The target was a DUF3024 domain-containing protein from Oceanospirillales.

Target sequence: MDKKISANPALLSLSEVASDAHLRIQQDFADINPVIGVMQGMRRMGIPADVMSIDCLQTRKRILIVLHDEHPGLIQYQYTFIDQDPGDDYQAVKNTDFNADVLYHWISEYFMK

Starting nanobody binder, numbered sequentially along the chain: QVQLVESGGGMVQPGGSLRLSCAASGFTFSSYYMSWVRRAPGKGPEWVSTIGSSGITTDYADSVKGRFTISRDNAKNTLYLQMNSLKPEDTALYYCAKFSFLGGGFKAYWGQGTQVTVSS

Co-folded model of the target and the binder:
């Protein structure tokens, strides 16, 4: 029996932020339509983290966001590519400094350039 | 490229002990959670244990709690599994595992494994 995957309030909050930022990106940029994915499969292997990917399929650019239970209150993220093993170069922001405006700027700055 | 090389398996009697090692290269070992996974004959993969990047956080499958101890030495890029009080049901090919996100999903890296056989 694999470990059960449980609801994560931080992931739900992140998903709401991502939806809001995605809507604003679509309103402001006709040529950007990010694809958002959520991955919880690591928990079945005993890794206490959830992951969100935000992808530009045209350029293959990816923003990878990790919510790790050992670092509550932090949003870890990395600018990478869909086809690249992300490695260990994560940046972090405090949850209290993170919102849809912040994520909108990450998406627009990374995917537009 | 990611390389994981397991060693330390062998044949032991029930109640015996073994210590497995996994030599890791091709990635920053100290930044990743690492796991042991096993495959018994005719069965699919079974998660055994996971250890956090610093070696402090550990977790175990119920079937091995109190008998197995996972550890790591980040200076040597090596993962360990101390297996005590071994039972015939522990017989399996043991892999160390690293997980990564690649393409549209979750990818596991593991080596060829090391065989553990527990029989009287």
């Amino acid at each position: 029996m694999d470990k059960k995957i449980s609801a994560n309030p931080a992931l739900l909050s992140l998903s709401e932020v991502a939806s809001d930022a995605h809507l604003r990106i679509q309103q402001d940029f006709a040529d950007i339509n990010p694809v958002i994915g959520v991955m919880q499969g690591m928990r079945r292997m005993g890794i206490p983290a959830d992951v969100m990917s935000i992808d530009c399929l045209q350029t293959r650019k990816r923003i990878l966001i990790v919510l790790h239970d050992e670092h509550p209150g932090l949003i870890q993220y990395q600018y990478t590519f869909i086809d690249q093993d992300p490695g260990d170069d994560y940046q972090a922001v405090k949850n209290t400094d993170f919102n849809a405006d912040v994520l909108y700027h990450w998406i627009s700055e990374y995917f537009m350039k | 490229q990611v390389q994981l090389v397991e060693s330390g398996g062998g044949m032991v009697q029930p109640g015996g002990s073994l210590r497995l090692s996994c030599a890791a290269s091709g990635f920053t070992f100290s930044s990743y959670y690492m796991s042991w996974v096993r495959r018994a004959p005719g069965k699919g993969p079974e998660w055994v244990s996971t250890i956090g990047s610093s070696g402090i956080t550990t977790d175990y499958a119920d079937s091995v709690k109190g008998r197995f101890t996972i550890s790591r030495d980040n200076a040597k890029n090596t993962l360990y599994l101390q297996m005590n009080s071994l039972k015939p049901e522990d017989t399996a090919l043991y892999y160390c595992a690293k997980f990564s996100f690649l393409g549209g999903g979750f990818k596991a890296y593991w080596g060829q494994g090391t065989q553990v056989t527990v029989s009287s």

None of these binders was made or tested; all structures and binding effects are predictions.

## Design 1: Tyr32Gln and Asp59Gln

Predicted binding after Tyr32Gln and Asp59Gln remained comparable to that of the starting binder. In a shifted pose, binder position 59 in CDR2 traded a salt bridge with target Lys3 for hydrogen bonds to target His68 and His71. Binder position 32 stayed marginal, and neighboring Ser31 lost target Asp88. Gains and losses may have balanced, and neither edit was kept.

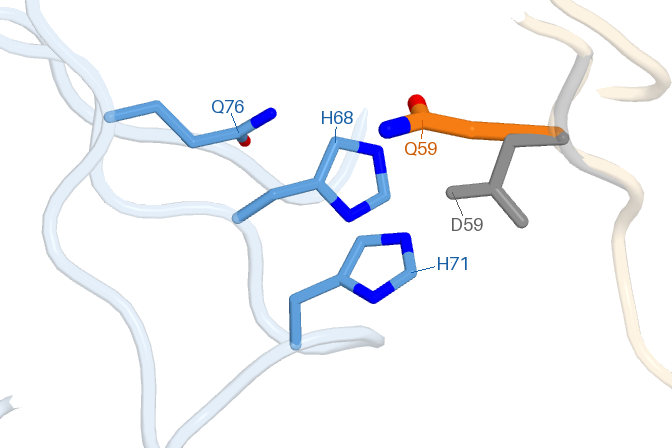
Asp59Gln, with the old binder laid onto the new pose, the old side chain gray, the new one orange, and target His68, His71 and Gln76 blue. Throughout, dashed lines are the polar contacts of just the one model drawn; only those that persist from model to model count as bonds in the text.

## Design 2: Phe99Ile and Gly105Asp

The variant carrying Phe99Ile and Gly105Asp, both in CDR3, roughly matched the starting binder in predicted affinity. As the pose moved, binder position 99 left target Met45 for Met42 and Ile47, exchanging one hydrophobic setting for another. Binder Asp105, like the glycine before it, only grazed target Met39. The starting binder remained the best design so far.

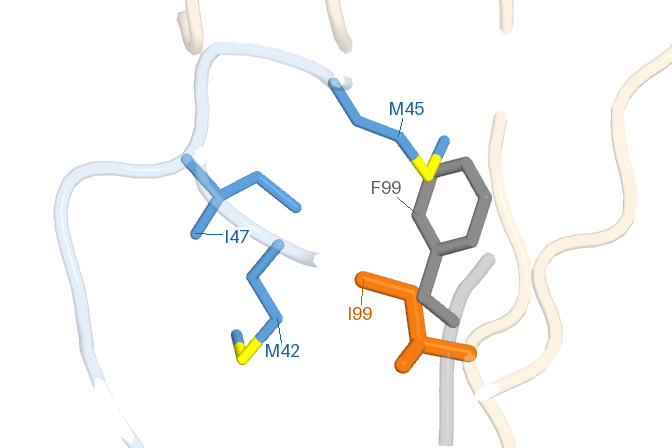
Phe99Ile with target Met42, Met45 and Ile47.

## Design 3: Thr50Tyr and Gly103Asp

The binder was changed by Thr50Tyr and Gly103Asp, and what followed was impaired predicted binding. Binder Thr50 had hydrogen-bonded to the backbone of target Met45, while the binder backbone at Gly103 had bonded to target Arg62 and Ile82. Larger side chains might have crowded either site, but no reliable pose emerged to show this. Both edits were dropped.

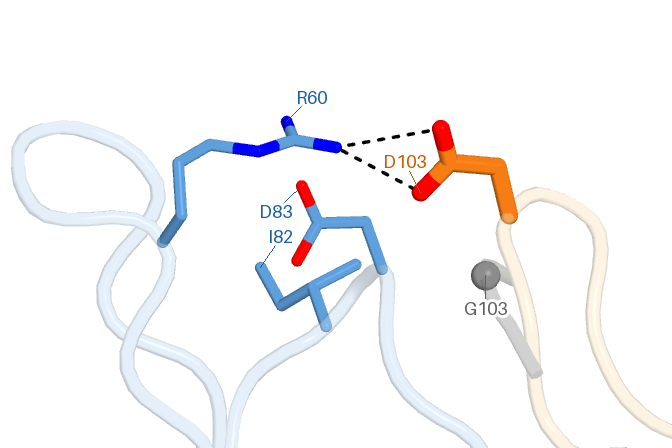
Gly103Asp with target Arg60, Ile82 and Asp83.

## Design 4: Ser31Arg and Asp59His

The computed verdict on Ser31Arg and Asp59His was essentially unchanged binding. Binder Ser31 in CDR1 had hydrogen-bonded to target Asp88, whereas arginine only brushed that loop despite its complementary charge. In the altered pose, binder His59 rested against target His71, replacing the salt bridge to target Lys3. Neither edit was carried forward.

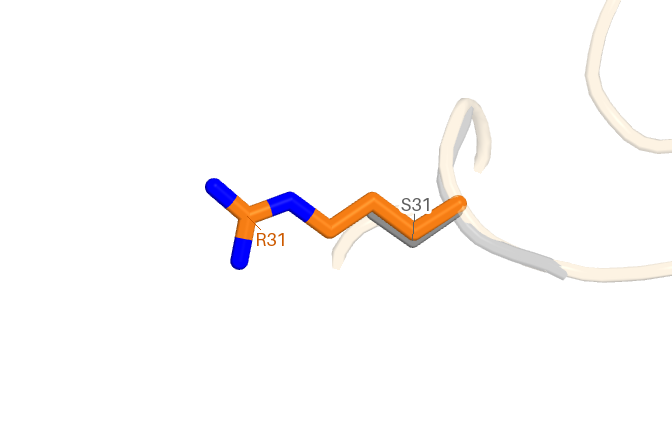
Ser31Arg, with the old binder laid onto the new pose.

## Design 5: Tyr33Pro and Asp59Leu

With Tyr33Pro and Asp59Leu engineered into it, the binder was predicted to be a tighter partner. Binder Tyr33 had lain against target Ile47, Pro48 and His68 and hydrogen-bonded to His68 and Glu70. The pose shifted, and proline met target Asp88 instead. Binder position 59 gave up its salt bridge, and the leucine settled against target His68 and His71, whose rings offer flat surfaces to a nonpolar side chain.

Binder Ser31 and Trp47 lost hydrogen bonds, but binder Tyr32 now engaged target Asp85 and Pro86. The gain may have come from this overall reseating, and neither edit could be credited alone. Both were kept.

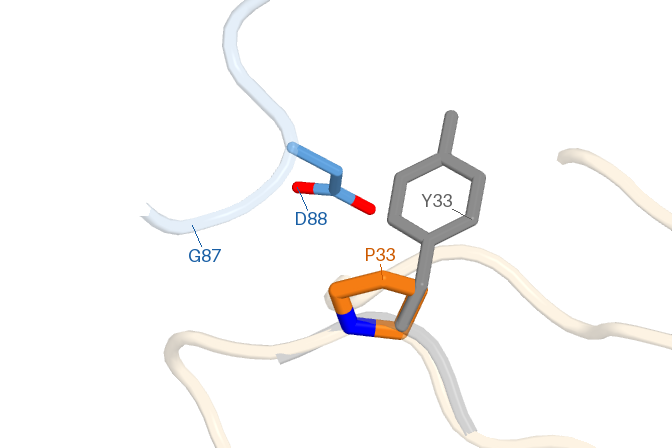
Tyr33Pro with target Gly87 and Asp88, the old binder laid onto the new pose.

## Design 6: Phe101Leu

Phe101Leu left predicted affinity diminished versus the best design so far. The binder's CDR3 phenylalanine had spanned a hydrophobic patch formed by target Met39, Met42, Val51 and Leu64. Of these, leucine reached only Leu64, although it added target Pro86 and a backbone hydrogen bond to target Asp85. The smaller side chain probably left the patch underfilled, and phenylalanine stayed.

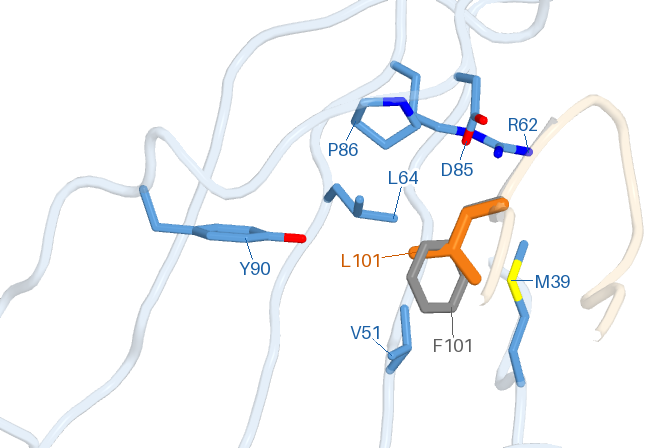
Phe101Leu with target residues including Met39, Val51, Leu64 and Pro86.

## Design 7: Pro33Thr and Gly103His

Predicted binding after Pro33Thr and Gly103His deteriorated sharply, and both were rejected. Binder Pro33 had leaned on target Asp88, and binder Gly103 had made backbone hydrogen bonds to target Arg62 and Ile82. The new complex could not be placed with confidence. As in design 3, there may have been no room for a side chain at position 103, though neither design isolated that change.

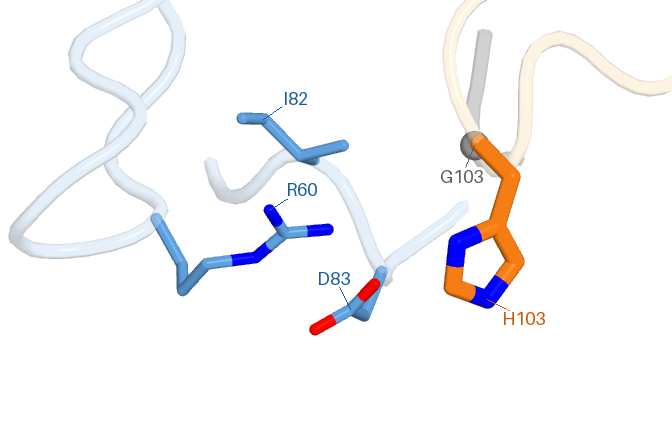
Gly103His with target Arg60, Ile82 and Asp83.

## Design 8: Tyr32Met and Ser53Arg

The variant carrying Tyr32Met and Ser53Arg fell far below the best design so far in computed affinity. Binder Tyr32 had covered target Asp85, Pro86 and Gly87 and bonded to the Asp85 backbone, while binder Ser53 had hydrogen-bonded to target Asp88. Methionine lacks tyrosine's ring and hydroxyl, and arginine may have been too bulky. Without a dependable pose, the cause remained uncertain. Neither edit was retained.

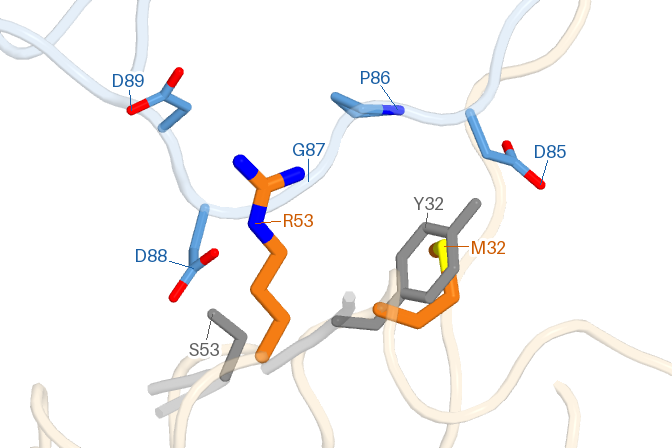
Tyr32Met and Ser53Arg with target Asp85 through Asp89.

## Design 9: Ser31Lys and Gly105Arg

The binder was changed by Ser31Lys and Gly105Arg, and the predicted result was enhanced binding. Binder Ser31 had only skimmed the target, but lysine lay along target Pro86 and Gly87 and hydrogen-bonded to the Asp85 backbone. Binder position 105 went from grazing target Met39 to having no stable contact. The contacts pointed toward lysine, whose length and charge suit this acidic loop, but its contribution was not isolated. Both edits were carried forward.

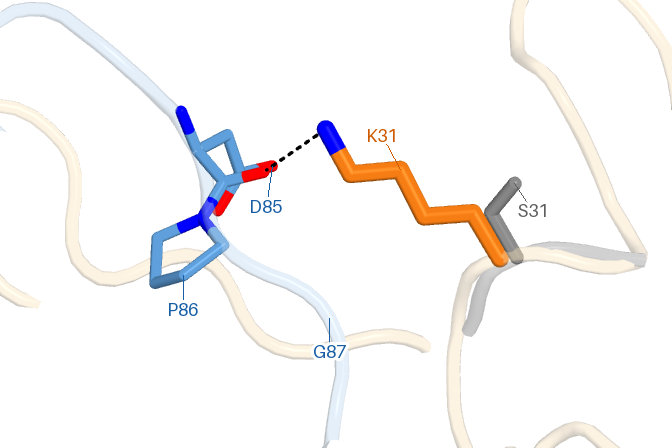
Ser31Lys with target Asp85, Pro86 and Gly87.

## Design 10: Leu102Arg

The computed verdict on Leu102Arg was reduced binding. Binder Leu102 in CDR3 had rested on target Asp83 and Gln84. Arginine kept those contacts, bonded to the Asp83 backbone and formed a salt bridge with target Asp85. However, binder Lys31 and Tyr32 lost their hydrogen bonds to the Asp85 backbone, suggesting that arginine competed with existing partners for this loop. Leucine stayed.

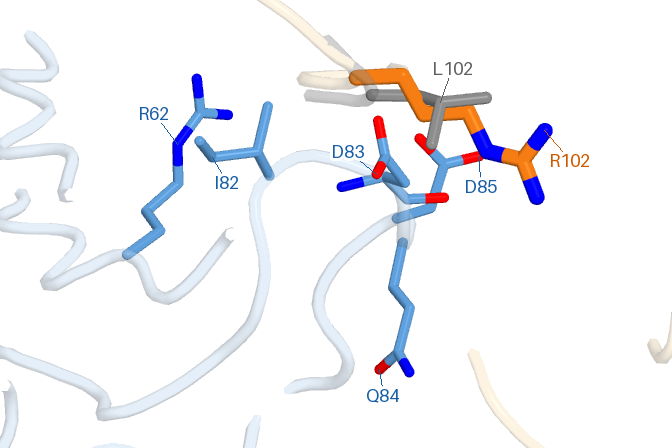
Leu102Arg with target Arg62 and Ile82 through Asp85.

## Design 11: Leu59Ile and Ser100Gly

With Leu59Ile and Ser100Gly introduced, the binder was expected to be a much looser partner. Binder Leu59 had contacted target His68 and His71, and binder Ser100 had hydrogen-bonded to target Asp85. Isoleucine's different branching might have fitted poorly, while glycine removed a hydroxyl and perhaps loosened CDR3. No trustworthy pose was available to distinguish these explanations, and both edits were discarded.

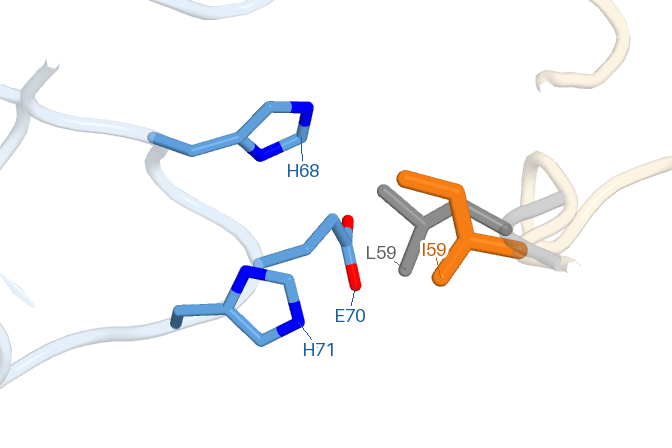
Leu59Ile with target His68, Glu70 and His71.

## Design 12: Gly52Arg

Gly52Arg left predicted affinity about level with the best design so far. The binder's CDR2 glycine had scarcely reached target Asp88, whereas arginine formed a salt bridge with it and bonded to its backbone. Meanwhile, binder Lys31 lost its hydrogen bond to target Asp85, which may have offset the gain. The edit was not adopted.

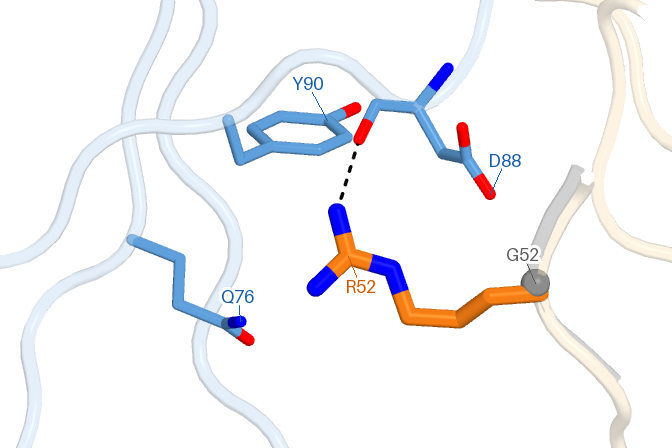
Gly52Arg with target Gln76, Asp88 and Tyr90.

## Design 13: Lys31Glu

Predicted binding after Lys31Glu deteriorated. Binder Glu31 lost lysine's hydrogen bond to the target Asp85 backbone and its packing along Pro86 and Gly87, making only glancing contact with target Gly87 and Asp88. A carboxylate cannot donate that bond and was probably repelled by the nearby aspartates. This single edit supported a role for lysine, which was kept.

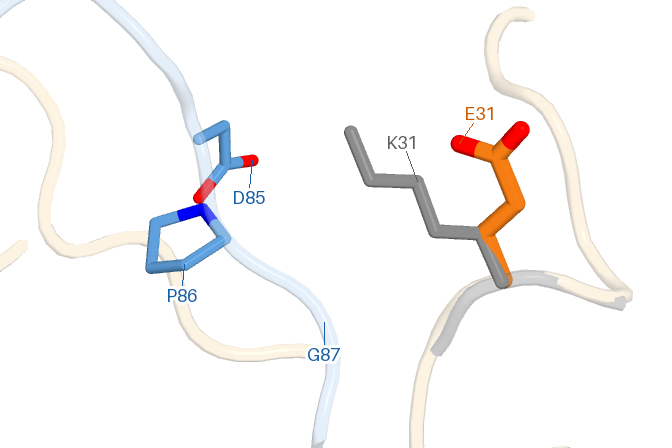
Lys31Glu with target Asp85, Pro86 and Gly87.

## Design 14: Phe99Ile

The variant carrying Phe99Ile alone gained predicted affinity relative to the best design so far, and the edit was kept. Both binder side chains contacted target Met45 and Ile47, so the contacts did not explain the gain. The same edit had brought no net benefit in design 2, where it accompanied Gly105Asp in the starting binder. Either that companion or the earlier background could have masked its value.

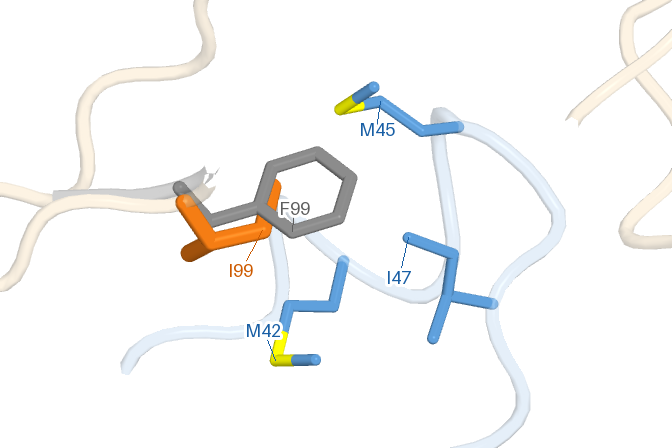
Phe99Ile beside target Met42, Met45 and Ile47.

## Design 15: Tyr32Lys and Phe106Tyr

The binder was changed by Tyr32Lys and Phe106Tyr, and severe impairment of predicted binding followed. Binder Lys32 kept the bond to the target Asp85 backbone and added a salt bridge, but lost tyrosine's packing along the loop. Neighboring Lys31 also lost its hold there. Binder Tyr106 kept target Gly41, Met42 and Met45 but lost Met39, perhaps because a hydroxyl suited this nonpolar surface poorly. Either edit could have been responsible, and both were dropped.

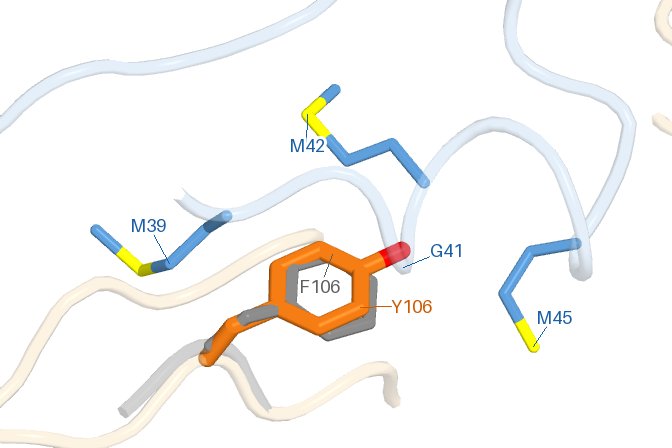
Phe106Tyr with target Met39, Gly41, Met42 and Met45.

## Design 16: Ser53Thr

Ser53Thr left computed affinity greatly diminished versus the best design so far. Binder Thr53 preserved serine's hydrogen bonds to target Asp88 and added packing against it, yet binder Lys31 lost its contacts with target Asp85, Pro86 and Gly87. The extra methyl group may have disturbed how this loop sat against CDR1, although the local contacts hardly explained so large a loss. Serine stayed.

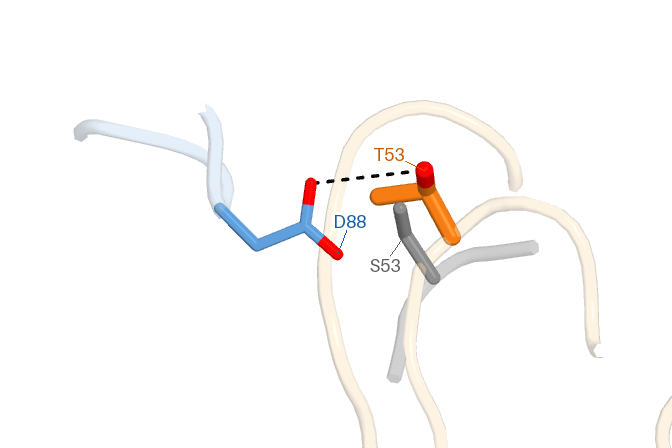
Ser53Thr with target Asp88.

## The resulting binder

Design 14 was the best overall, carrying Ser31Lys, Tyr33Pro, Asp59Leu, Phe99Ile and Gly105Arg. It was predicted to bind far better than the starting binder, with moderate confidence in its modelled interface.

Final sequence: QVQLVESGGGMVQPGGSLRLSCAASGFTFSKYPMSWVRRAPGKGPEWVSTIGSSGITTLYADSVKGRFTISRDNAKNTLYLQMNSLKPEDTALYYCAKISFLGGRFKAYWGQGTQVTVSS

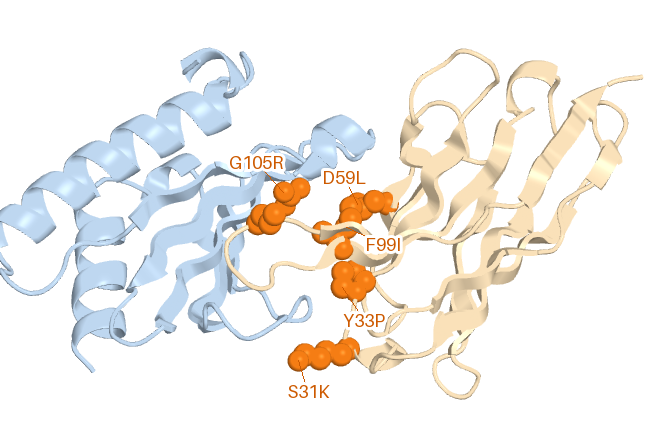
The final complex, with the target pale blue, the binder pale orange, and side chains that differ from the start as orange spheres.

The predictions favored nonpolar side chains against the target's methionine-rich surface. Binder position 101 preferred phenylalanine to leucine, whereas 99 preferred isoleucine to phenylalanine in the later background, so fit appeared to matter more than size. Binder Phe106 and framework residues Val37, Pro45, Trp47 and Trp110 completed the cover around target Met45 and Ile47, while binder Leu59 lay against target His68 and His71.

Along the target's acidic loop from Asp83 to Asp88, the predictions favored packing combined with hydrogen bonding. On the binder, this meant lysine at 31, tyrosine at 32, proline at 33, small serines at 53 and 100, and leucine at 102. Binder Lys98 supplied a salt bridge, and Gly103 made backbone bonds to target Arg62 and Ile82. The preferences at binder positions 32, 33, 59, 100, 103 and 106 rested only on paired edits, and Lys98 and the framework were never varied.

The predictions argued against a negative charge at binder position 31, added bulk at 53, a smaller side chain at 101 and, less certainly, any side chain at 103. Nor did they reward positive charge alone: the designs that added salt bridges from binder position 32, 52 or 102 each lost existing hydrogen bonding to the target loop, and none improved predicted binding.